Client: An arginine sits on a loop of my target, an antitoxin, close to a methionine and a phenylalanine. What does a minibinder need at that site?

The target sequence: MKKIKGIEINPKIMFGKPVIAGTRIPVYLILDLLADGITRKEIIQDYYPSLTEEDVNAALKYGAKVIQNEEIKFVEKPEKSRIASL

The starting binder: GVETYFEKYASLVDAGMSPAEIAEIASQAATQLEKENPDDDEGQEAMDLIVLAFQVVAAGDKEGLEETLNKMQEKFPDASPALVEKLRALQ

This is the structural model for those sequences.
Amino acid sequence: MKKIKGIEINPKIMFGKPVIAGTRIPVYLILDLLADGITRKEIIQDYYPSLTEEDVNAALKYGAKVIQNEEIKFVEKPEKSRIASL
Amino acid sequence: GVETYFEKYASLVDAGMSPAEIAEIASQAATQLEKENPDDDEGQEAMDLIVLAFQVVAAGDKEGLEETLNKMQEKFPDASPALVEKLRALQ
């Protein structure tokens, strides 16, 4: 339905997590590595050699697009909210 | 069955293969399983948990690893214990 270049969301792949298209590499893991100071080249050389720099950039663009379109701020999860109201 | 998958990846840990390399091998196997046996939901779930576990170990994500291992033990209590033990030892 929604398309972001280079990203795939399929319920039968990695539990429906957003992945780099054609892989089983979750976008969030790429973003976590970048947040830890790991460079794009290191991600490709040391973690996911099947990726290109374009794929790493696609993960960043996906994250930005989700935030741009998200009405719920921060990383508040429905589970945390349900736990808090119990 | 799924016990064979867990045994294979435990043996790759024993052989000293890096978590990142194991994750790539497991990812290829999961894709092949989907192509050859698209209705094997249990096998696909097991393989995706195995893939994710090695991905999060490689990324140094200790919290993500515990979440993934807990799900392995919940869903595959008979098949997963040896691999779970080995993955925890890699932390």

Consultant: That is target Arg24, which meets the binder's second and third helices. The third also lies against target Met14, Phe15 and Leu29. All the structures and binding effects I describe are computed predictions rather than measurements.

Client: What happens with tryptophan in place of Glu45 and tyrosine in place of Asp48, on the binder's third helix?

Consultant: Glu45 grazes target Phe15. Asp48 forms a salt bridge with target Arg24, hydrogen-bonds to the Met14 backbone and rests against Met14 and Phe15. The modelled interface deteriorates sharply, leaving no reliable pose. Losing the charge and adding bulk may both contribute.

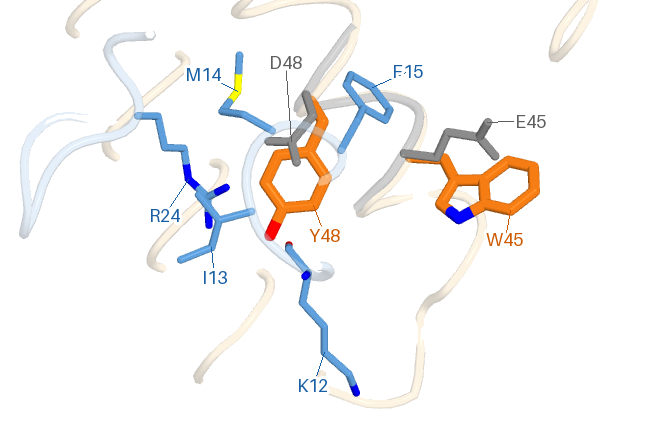
Tryptophan at 45 and tyrosine at 48, overlaid on the reference pose near target Phe15 and Arg24, with old side chains gray, new ones orange and target residues blue. Dashes in these pictures mark polar contacts in a single prediction; the description keeps to bonds found in a majority of the models.

Client: And tyrosine in place of Thr31, with tryptophan in place of Asp61?

Consultant: Thr31, on the second helix, hydrogen-bonds to target Arg24. Asp61, in a loop, lies near the similarly charged target Asp32. Predicted affinity decreases greatly, and the binder's placement becomes uncertain. Perhaps one or both rings lack room.

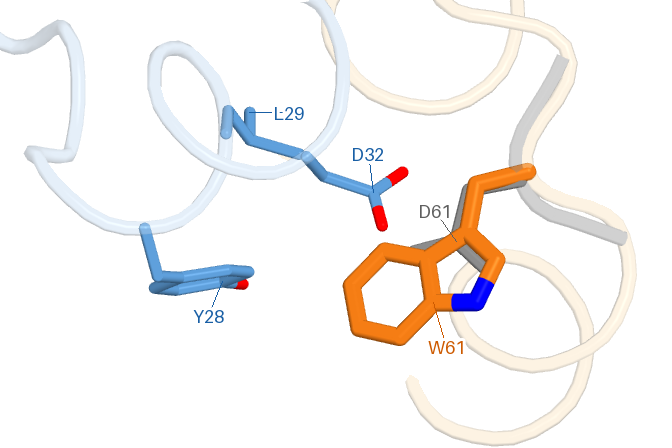
Tryptophan at 61, with target Tyr28, Leu29 and Asp32.

Client: What about tyrosine in place of both Asp48 and Ala58, plus isoleucine in place of Asp61?

Consultant: Asp48 links target Met14 and Arg24, Ala58 on the third helix brushes target Tyr47, and Asp61 neighbors target Asp32. The design is computed to be very unfavorable, without a dependable pose. The lost Asp48 bonds are a plausible cause.

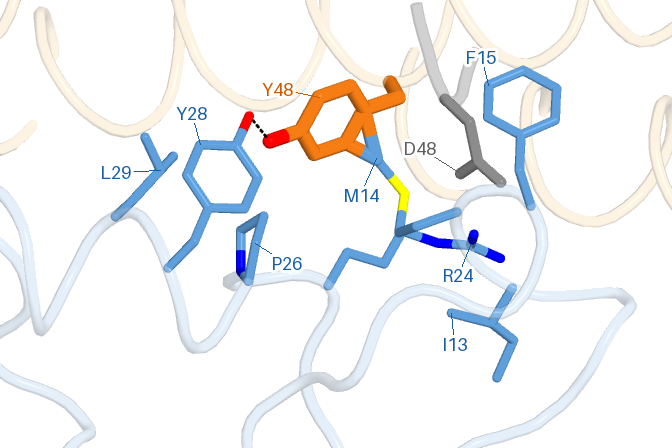
Tyrosine at 48, with target Met14, Phe15 and Arg24.

Client: Tyrosine in place of Glu34 and alanine in place of Leu49?

Consultant: Glu34, on the second helix, pairs with the charge of target Arg24, while Leu49, on the third, leans on target Phe15. The modelled interface improves, making this the reference, the design that further mutations build on. Tyr34 hydrogen-bonds to target Asn10 and lies along Lys12, which also bonds to the backbone of binder Pro38. Ala49 scarcely reaches Phe15. The new contacts probably outweigh those surrendered.

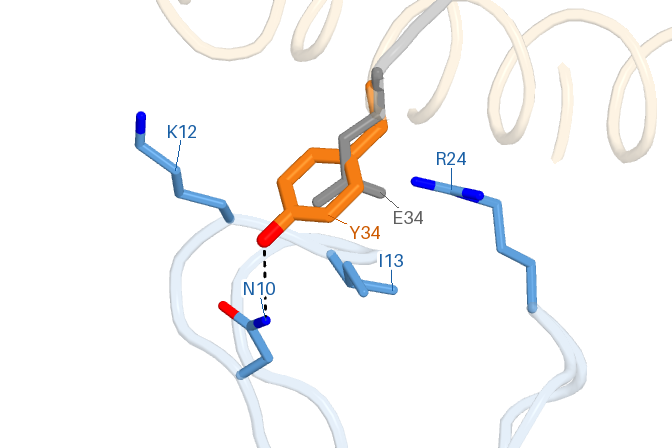
Tyrosine at 34, with target Asn10, Lys12, Ile13 and Arg24.

Client: How does aspartate in place of both Ser27 and Ala59 fare?

Consultant: Ser27, on the second helix, skims target Arg24, and Ala59, on the third, skims target Leu29, Leu33 and Tyr47. Predicted affinity decreases steeply. Neither aspartate holds a contact. A carboxylate is costly to strip of water, so it may suit the greasy surroundings of position 59 poorly.

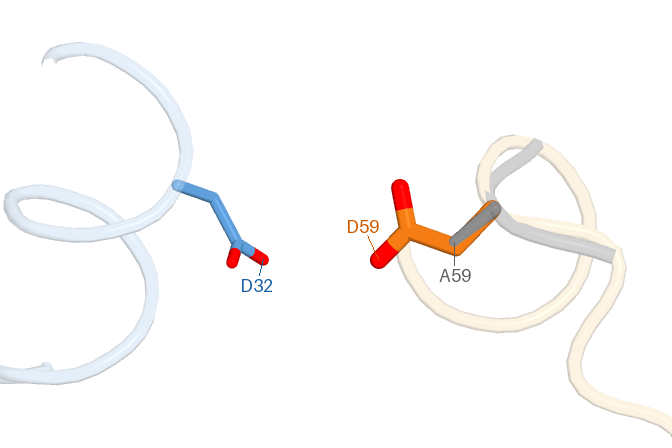
Aspartate at 59 and target Asp32, with the old binder overlaid on the new pose.

Client: Methionine in place of Glu24, with valine in place of Asp61?

Consultant: Binder Glu24, on the second helix, just reaches target Pro49, and Asp61 sits by target Asp32. The modelled interface deteriorates severely, with no trustworthy pose. The contacts don't explain this, since removing a like charge would ordinarily help.

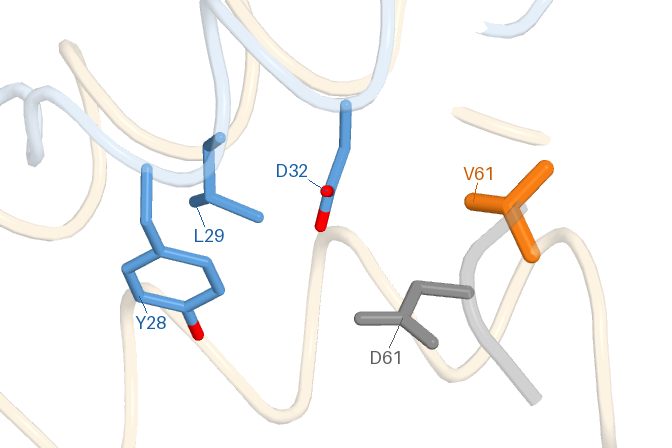
Valine at 61, overlaid on the reference pose near target Tyr28 and Asp32.

Client: Consider valine in place of Glu45, leucine in place of Asp48 and methionine in place of Leu52.

Consultant: Along the third helix, Glu45 now rests on target Phe15, Asp48 bonds to target Met14 and Arg24, and Leu52 presses on Met14. This is computed to be strongly unfavorable, and no clear pose emerges. Leucine resembles aspartate in shape but cannot make its polar bonds, which may matter here.

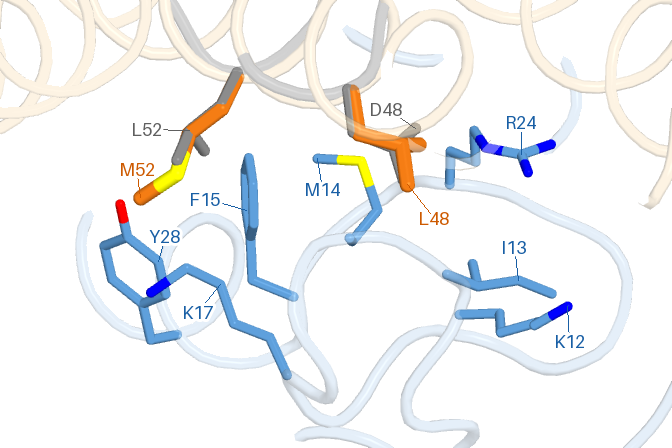
Leucine at 48 and methionine at 52, overlaid on the reference pose near target Met14 and Arg24.

Client: What of valine in place of Gln44 and asparagine in place of Asp48?

Consultant: Gln44, on the third helix, lightly touches target Lys12, while Asp48 holds its salt bridge and backbone bond. Predicted affinity decreases greatly. Val44 still grazes Lys12, and Asn48 hydrogen-bonds to target Arg24 and the Lys12 and Met14 backbones. However, binder Tyr34 loses its bond to target Asn10, and binder Gln55 its packing against target Leu29. I infer that neutral hydrogen bonds cannot replace the charge, though the valine may share responsibility.

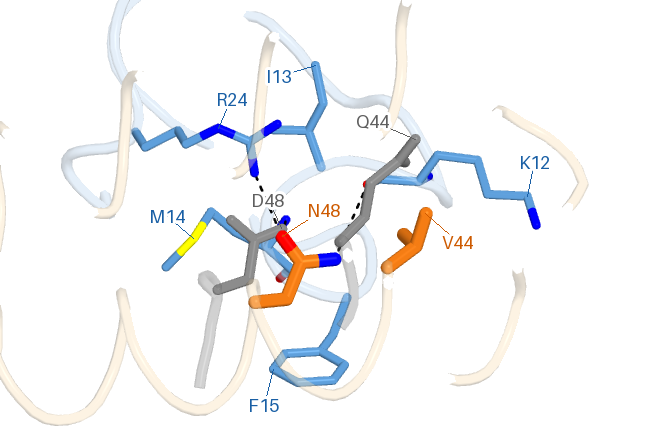
Valine at 44 and asparagine at 48, with target Lys12, Met14 and Arg24.

Client: Valine in place of Thr31, serine in place of Gln44 and arginine in place of Lys71?

Consultant: Thr31 hydrogen-bonds to target Arg24, Gln44 brushes target Lys12, and Lys71, on the fourth helix, has no lasting contact. Predicted affinity increases, and all three mutations enter the reference. Val31 nestles against target Thr23 and Arg24, Arg71 reaches target Phe15, and Ser44 holds no contact. Binder Glu24, Tyr34 and Leu52 gain packing with target Pro49, Ile13 and Phe15 respectively, although binder Pro38 loses its bond. Broader packing seems the likely reason.

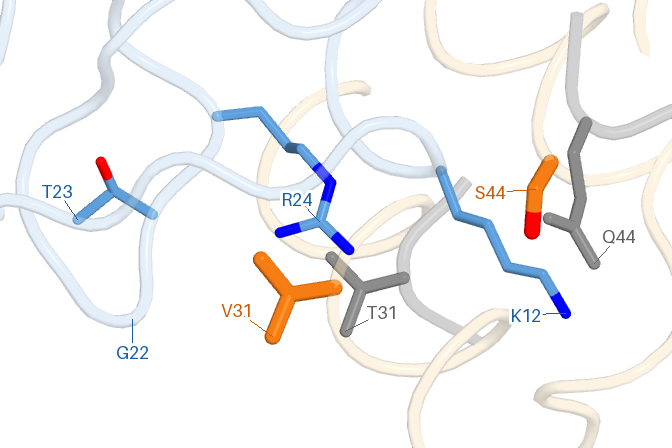
Valine at 31 and serine at 44, with target Lys12, Thr23 and Arg24.

Client: And valine in place of both Asp48 and Leu52?

Consultant: Both lie against target Met14 and Phe15, and Asp48 also pairs with target Arg24. The modelled interface deteriorates greatly, leaving the pose unresolved. Valine presumably offers neither the polarity of one nor the reach of the other.

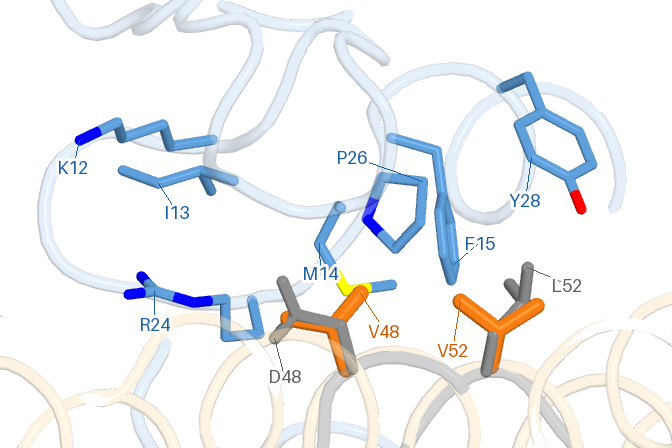
Valines at 48 and 52, overlaid on the reference pose near target Met14, Phe15 and Arg24.

Client: Glutamine in place of Tyr34, aspartate in place of Glu45 and phenylalanine in place of Leu52?

Consultant: Tyr34 engages target Asn10, Lys12 and Ile13, Glu45 grazes target Phe15, and Leu52 covers target Met14 and Phe15. The combination is computed to be highly unfavorable. Gln34 keeps Ile13 and bonds to target Arg24, while Asp45 rests on Phe15. Phe52 leaves Phe15 and spreads over target Met14, Lys17, Pro26, Tyr28 and Leu86. Touching more residues apparently need not mean fitting better.

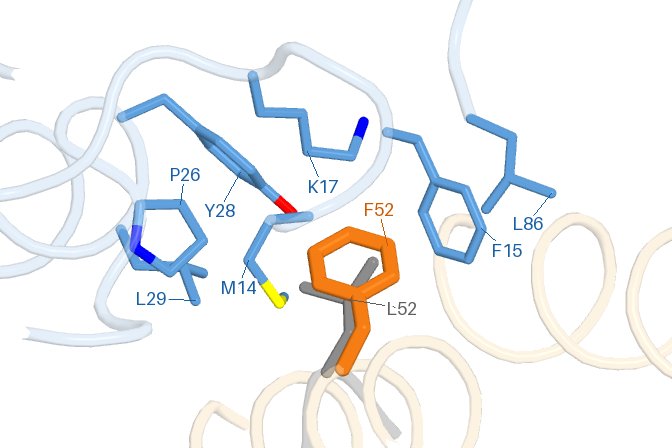
Phenylalanine at 52, with target Met14, Lys17, Pro26 and Tyr28.

Client: How about serine in place of Asp39, isoleucine in place of Leu52 and valine in place of Ala59?

Consultant: Asp39, in a loop, skims target Lys12, Leu52 sits on target Met14 and Phe15, and Ala59 brushes target Leu29 and Leu33. Predicted affinity decreases sharply. Ser39 has no stable contact, Ile52 keeps both partners, and Val59 meets target Leu33 and Tyr47. These contacts leave the loss unexplained, although beta-branched residues generally suit helices less well.

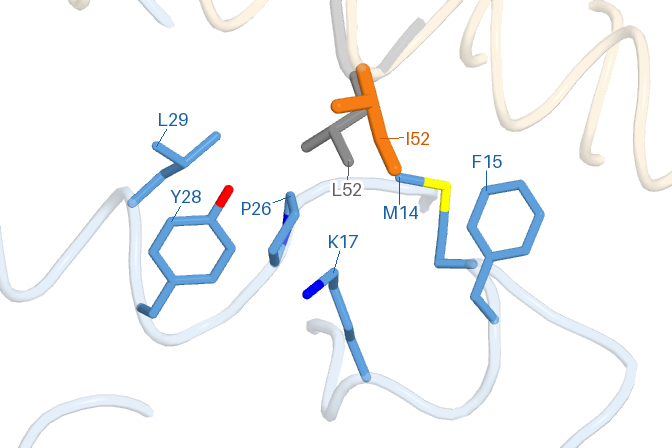
Isoleucine at 52, with target Met14, Phe15 and Lys17.

Client: Tyrosine in place of Ser27, with phenylalanine in place of Leu52?

Consultant: Ser27 now hydrogen-bonds to the backbone of target Arg24, and Leu52 contacts target Met14 and Phe15. The modelled interface deteriorates severely, and the binder has no convincing placement. The larger side chains may crowd the target's loops.

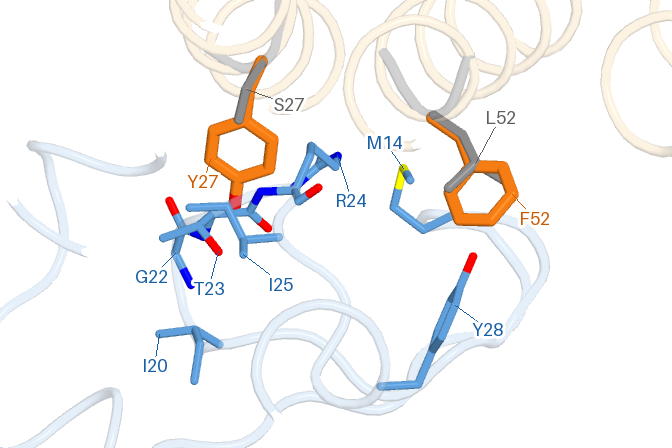
Tyrosine at 27 and phenylalanine at 52, overlaid on the reference pose near target Met14 and Arg24.

Client: Glutamate in place of Tyr34 and lysine in place of Arg71, restoring the starting residues?

Consultant: Tyr34 bonds to target Asn10 and lies on Lys12 and Ile13, while Arg71 lies on target Phe15. Predicted affinity decreases, plainly though not drastically. Glu34 touches Ile13 and regains the salt bridge with target Arg24, but Lys71 holds nothing. Binder Val31 loses target Thr23, and binder Glu24 loses a bond to target Ser50. That salt bridge seems worth less than the contacts it replaces.

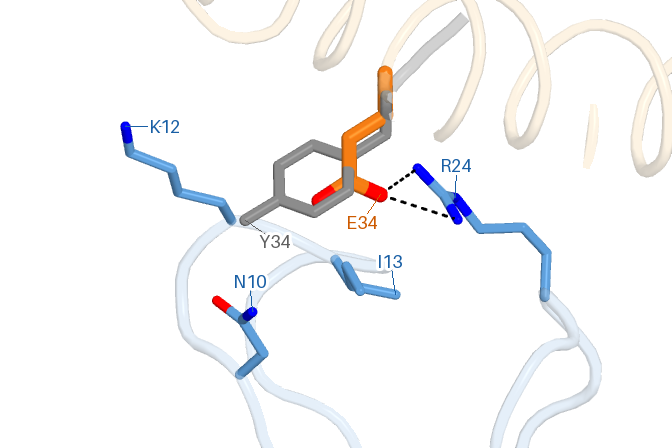
Glutamate at 34, with target Asn10, Lys12, Ile13 and Arg24.

Client: Threonine in place of Val51 and glycine in place of Ala53?

Consultant: Both are on the third helix, where Val51 touches target Met14 and Ala53 has no persistent target partner. The design is computed to be favorable and becomes the reference. Thr51 stays against Met14, Gly53 makes no lasting contact, and binder Asp61 gains a hydrogen bond to target Tyr28. A small shift of the helix is possible, but the local contacts give no clear reason.

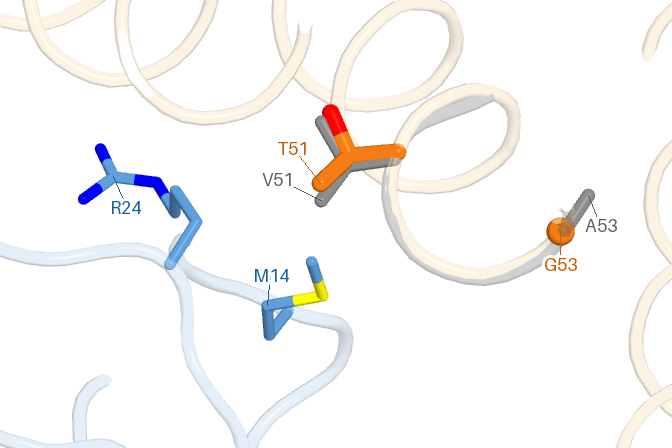
Threonine at 51 and glycine at 53, with target Met14 and Arg24.

Client: Leucine in place of Val31, isoleucine in place of Leu52 and methionine in place of Val56?

Consultant: Val31 fits against target Thr23 and Arg24, Leu52 against target Met14, Phe15 and now Lys17, and Val56, on the third helix, against target Leu29. Predicted affinity decreases greatly, with no reliable pose. All three remain hydrophobic, which suggests that size and shape matter.

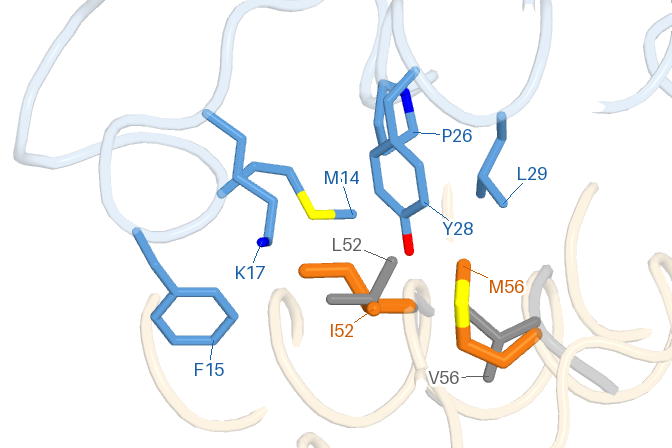
Isoleucine at 52 and methionine at 56, overlaid on the reference pose near target Met14 and Leu29.

Client: Glutamate in place of Asp48, with tyrosine in place of Leu52?

Consultant: Asp48 joins target Arg24 to the Met14 backbone, and Leu52 meets target Met14, Phe15 and Lys17. The modelled interface deteriorates sharply, and the pose is uncertain. Glutamate keeps the charge but may be too long, or the tyrosine may not fit.

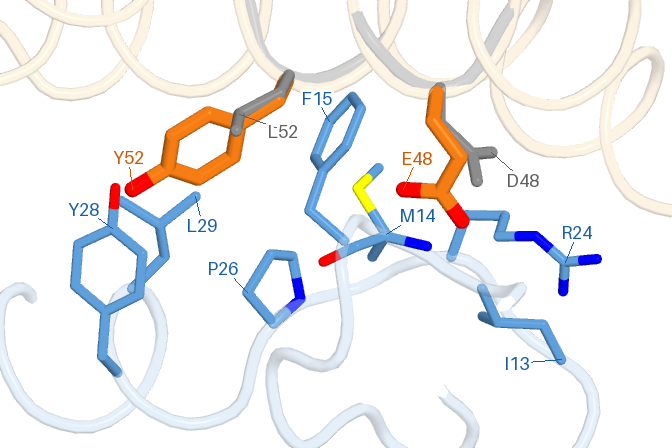
Glutamate at 48 and tyrosine at 52, overlaid on the reference pose near target Met14, Phe15 and Arg24.

Client: Which design comes out best overall?

Consultant: The reference carrying Val31, Tyr34, Ser44, Ala49, Thr51, Gly53 and Arg71. Its interface is confidently modelled, and its predicted affinity is far above that of the start.

Its sequence: GVETYFEKYASLVDAGMSPAEIAEIASQAAVQLYKENPDDDEGSEAMDAITLGFQVVAAGDKEGLEETLNRMQEKFPDASPALVEKLRALQ

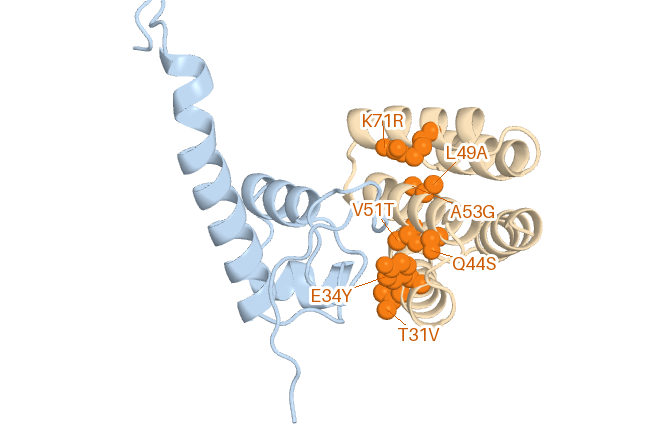
The whole final complex, with the target pale blue, the binder pale orange and side chains that differ from the start as orange spheres.

Client: So what does this target want from a binder?

Consultant: The predictions favor aspartate at binder position 48, linking target Arg24 to the Met14 backbone, and leucine at 52 against target Met14 and Phe15. Every design replacing either fares much worse, though no mutation appears alone, so individual roles are inferences.

Around that center, they favor a compact valine at 31 against target Thr23 and Arg24, tyrosine at 34 over target Lys12 and Ile13, threonine at 51 on Met14, and arginine at 71 reaching Phe15. Binder Gln55 bonds to the Arg24 backbone and joins binder Val56 on target Leu29, while binder Asp41 forms a salt bridge with Lys12.

They also favor keeping binder Asp61, which bonds to target Tyr28 despite the nearby like charge. They argue against combinations that put aromatic rings at 27, 31, 48 or 52, remove the charge at 48, or enlarge binder Ala59 to aspartate or valine.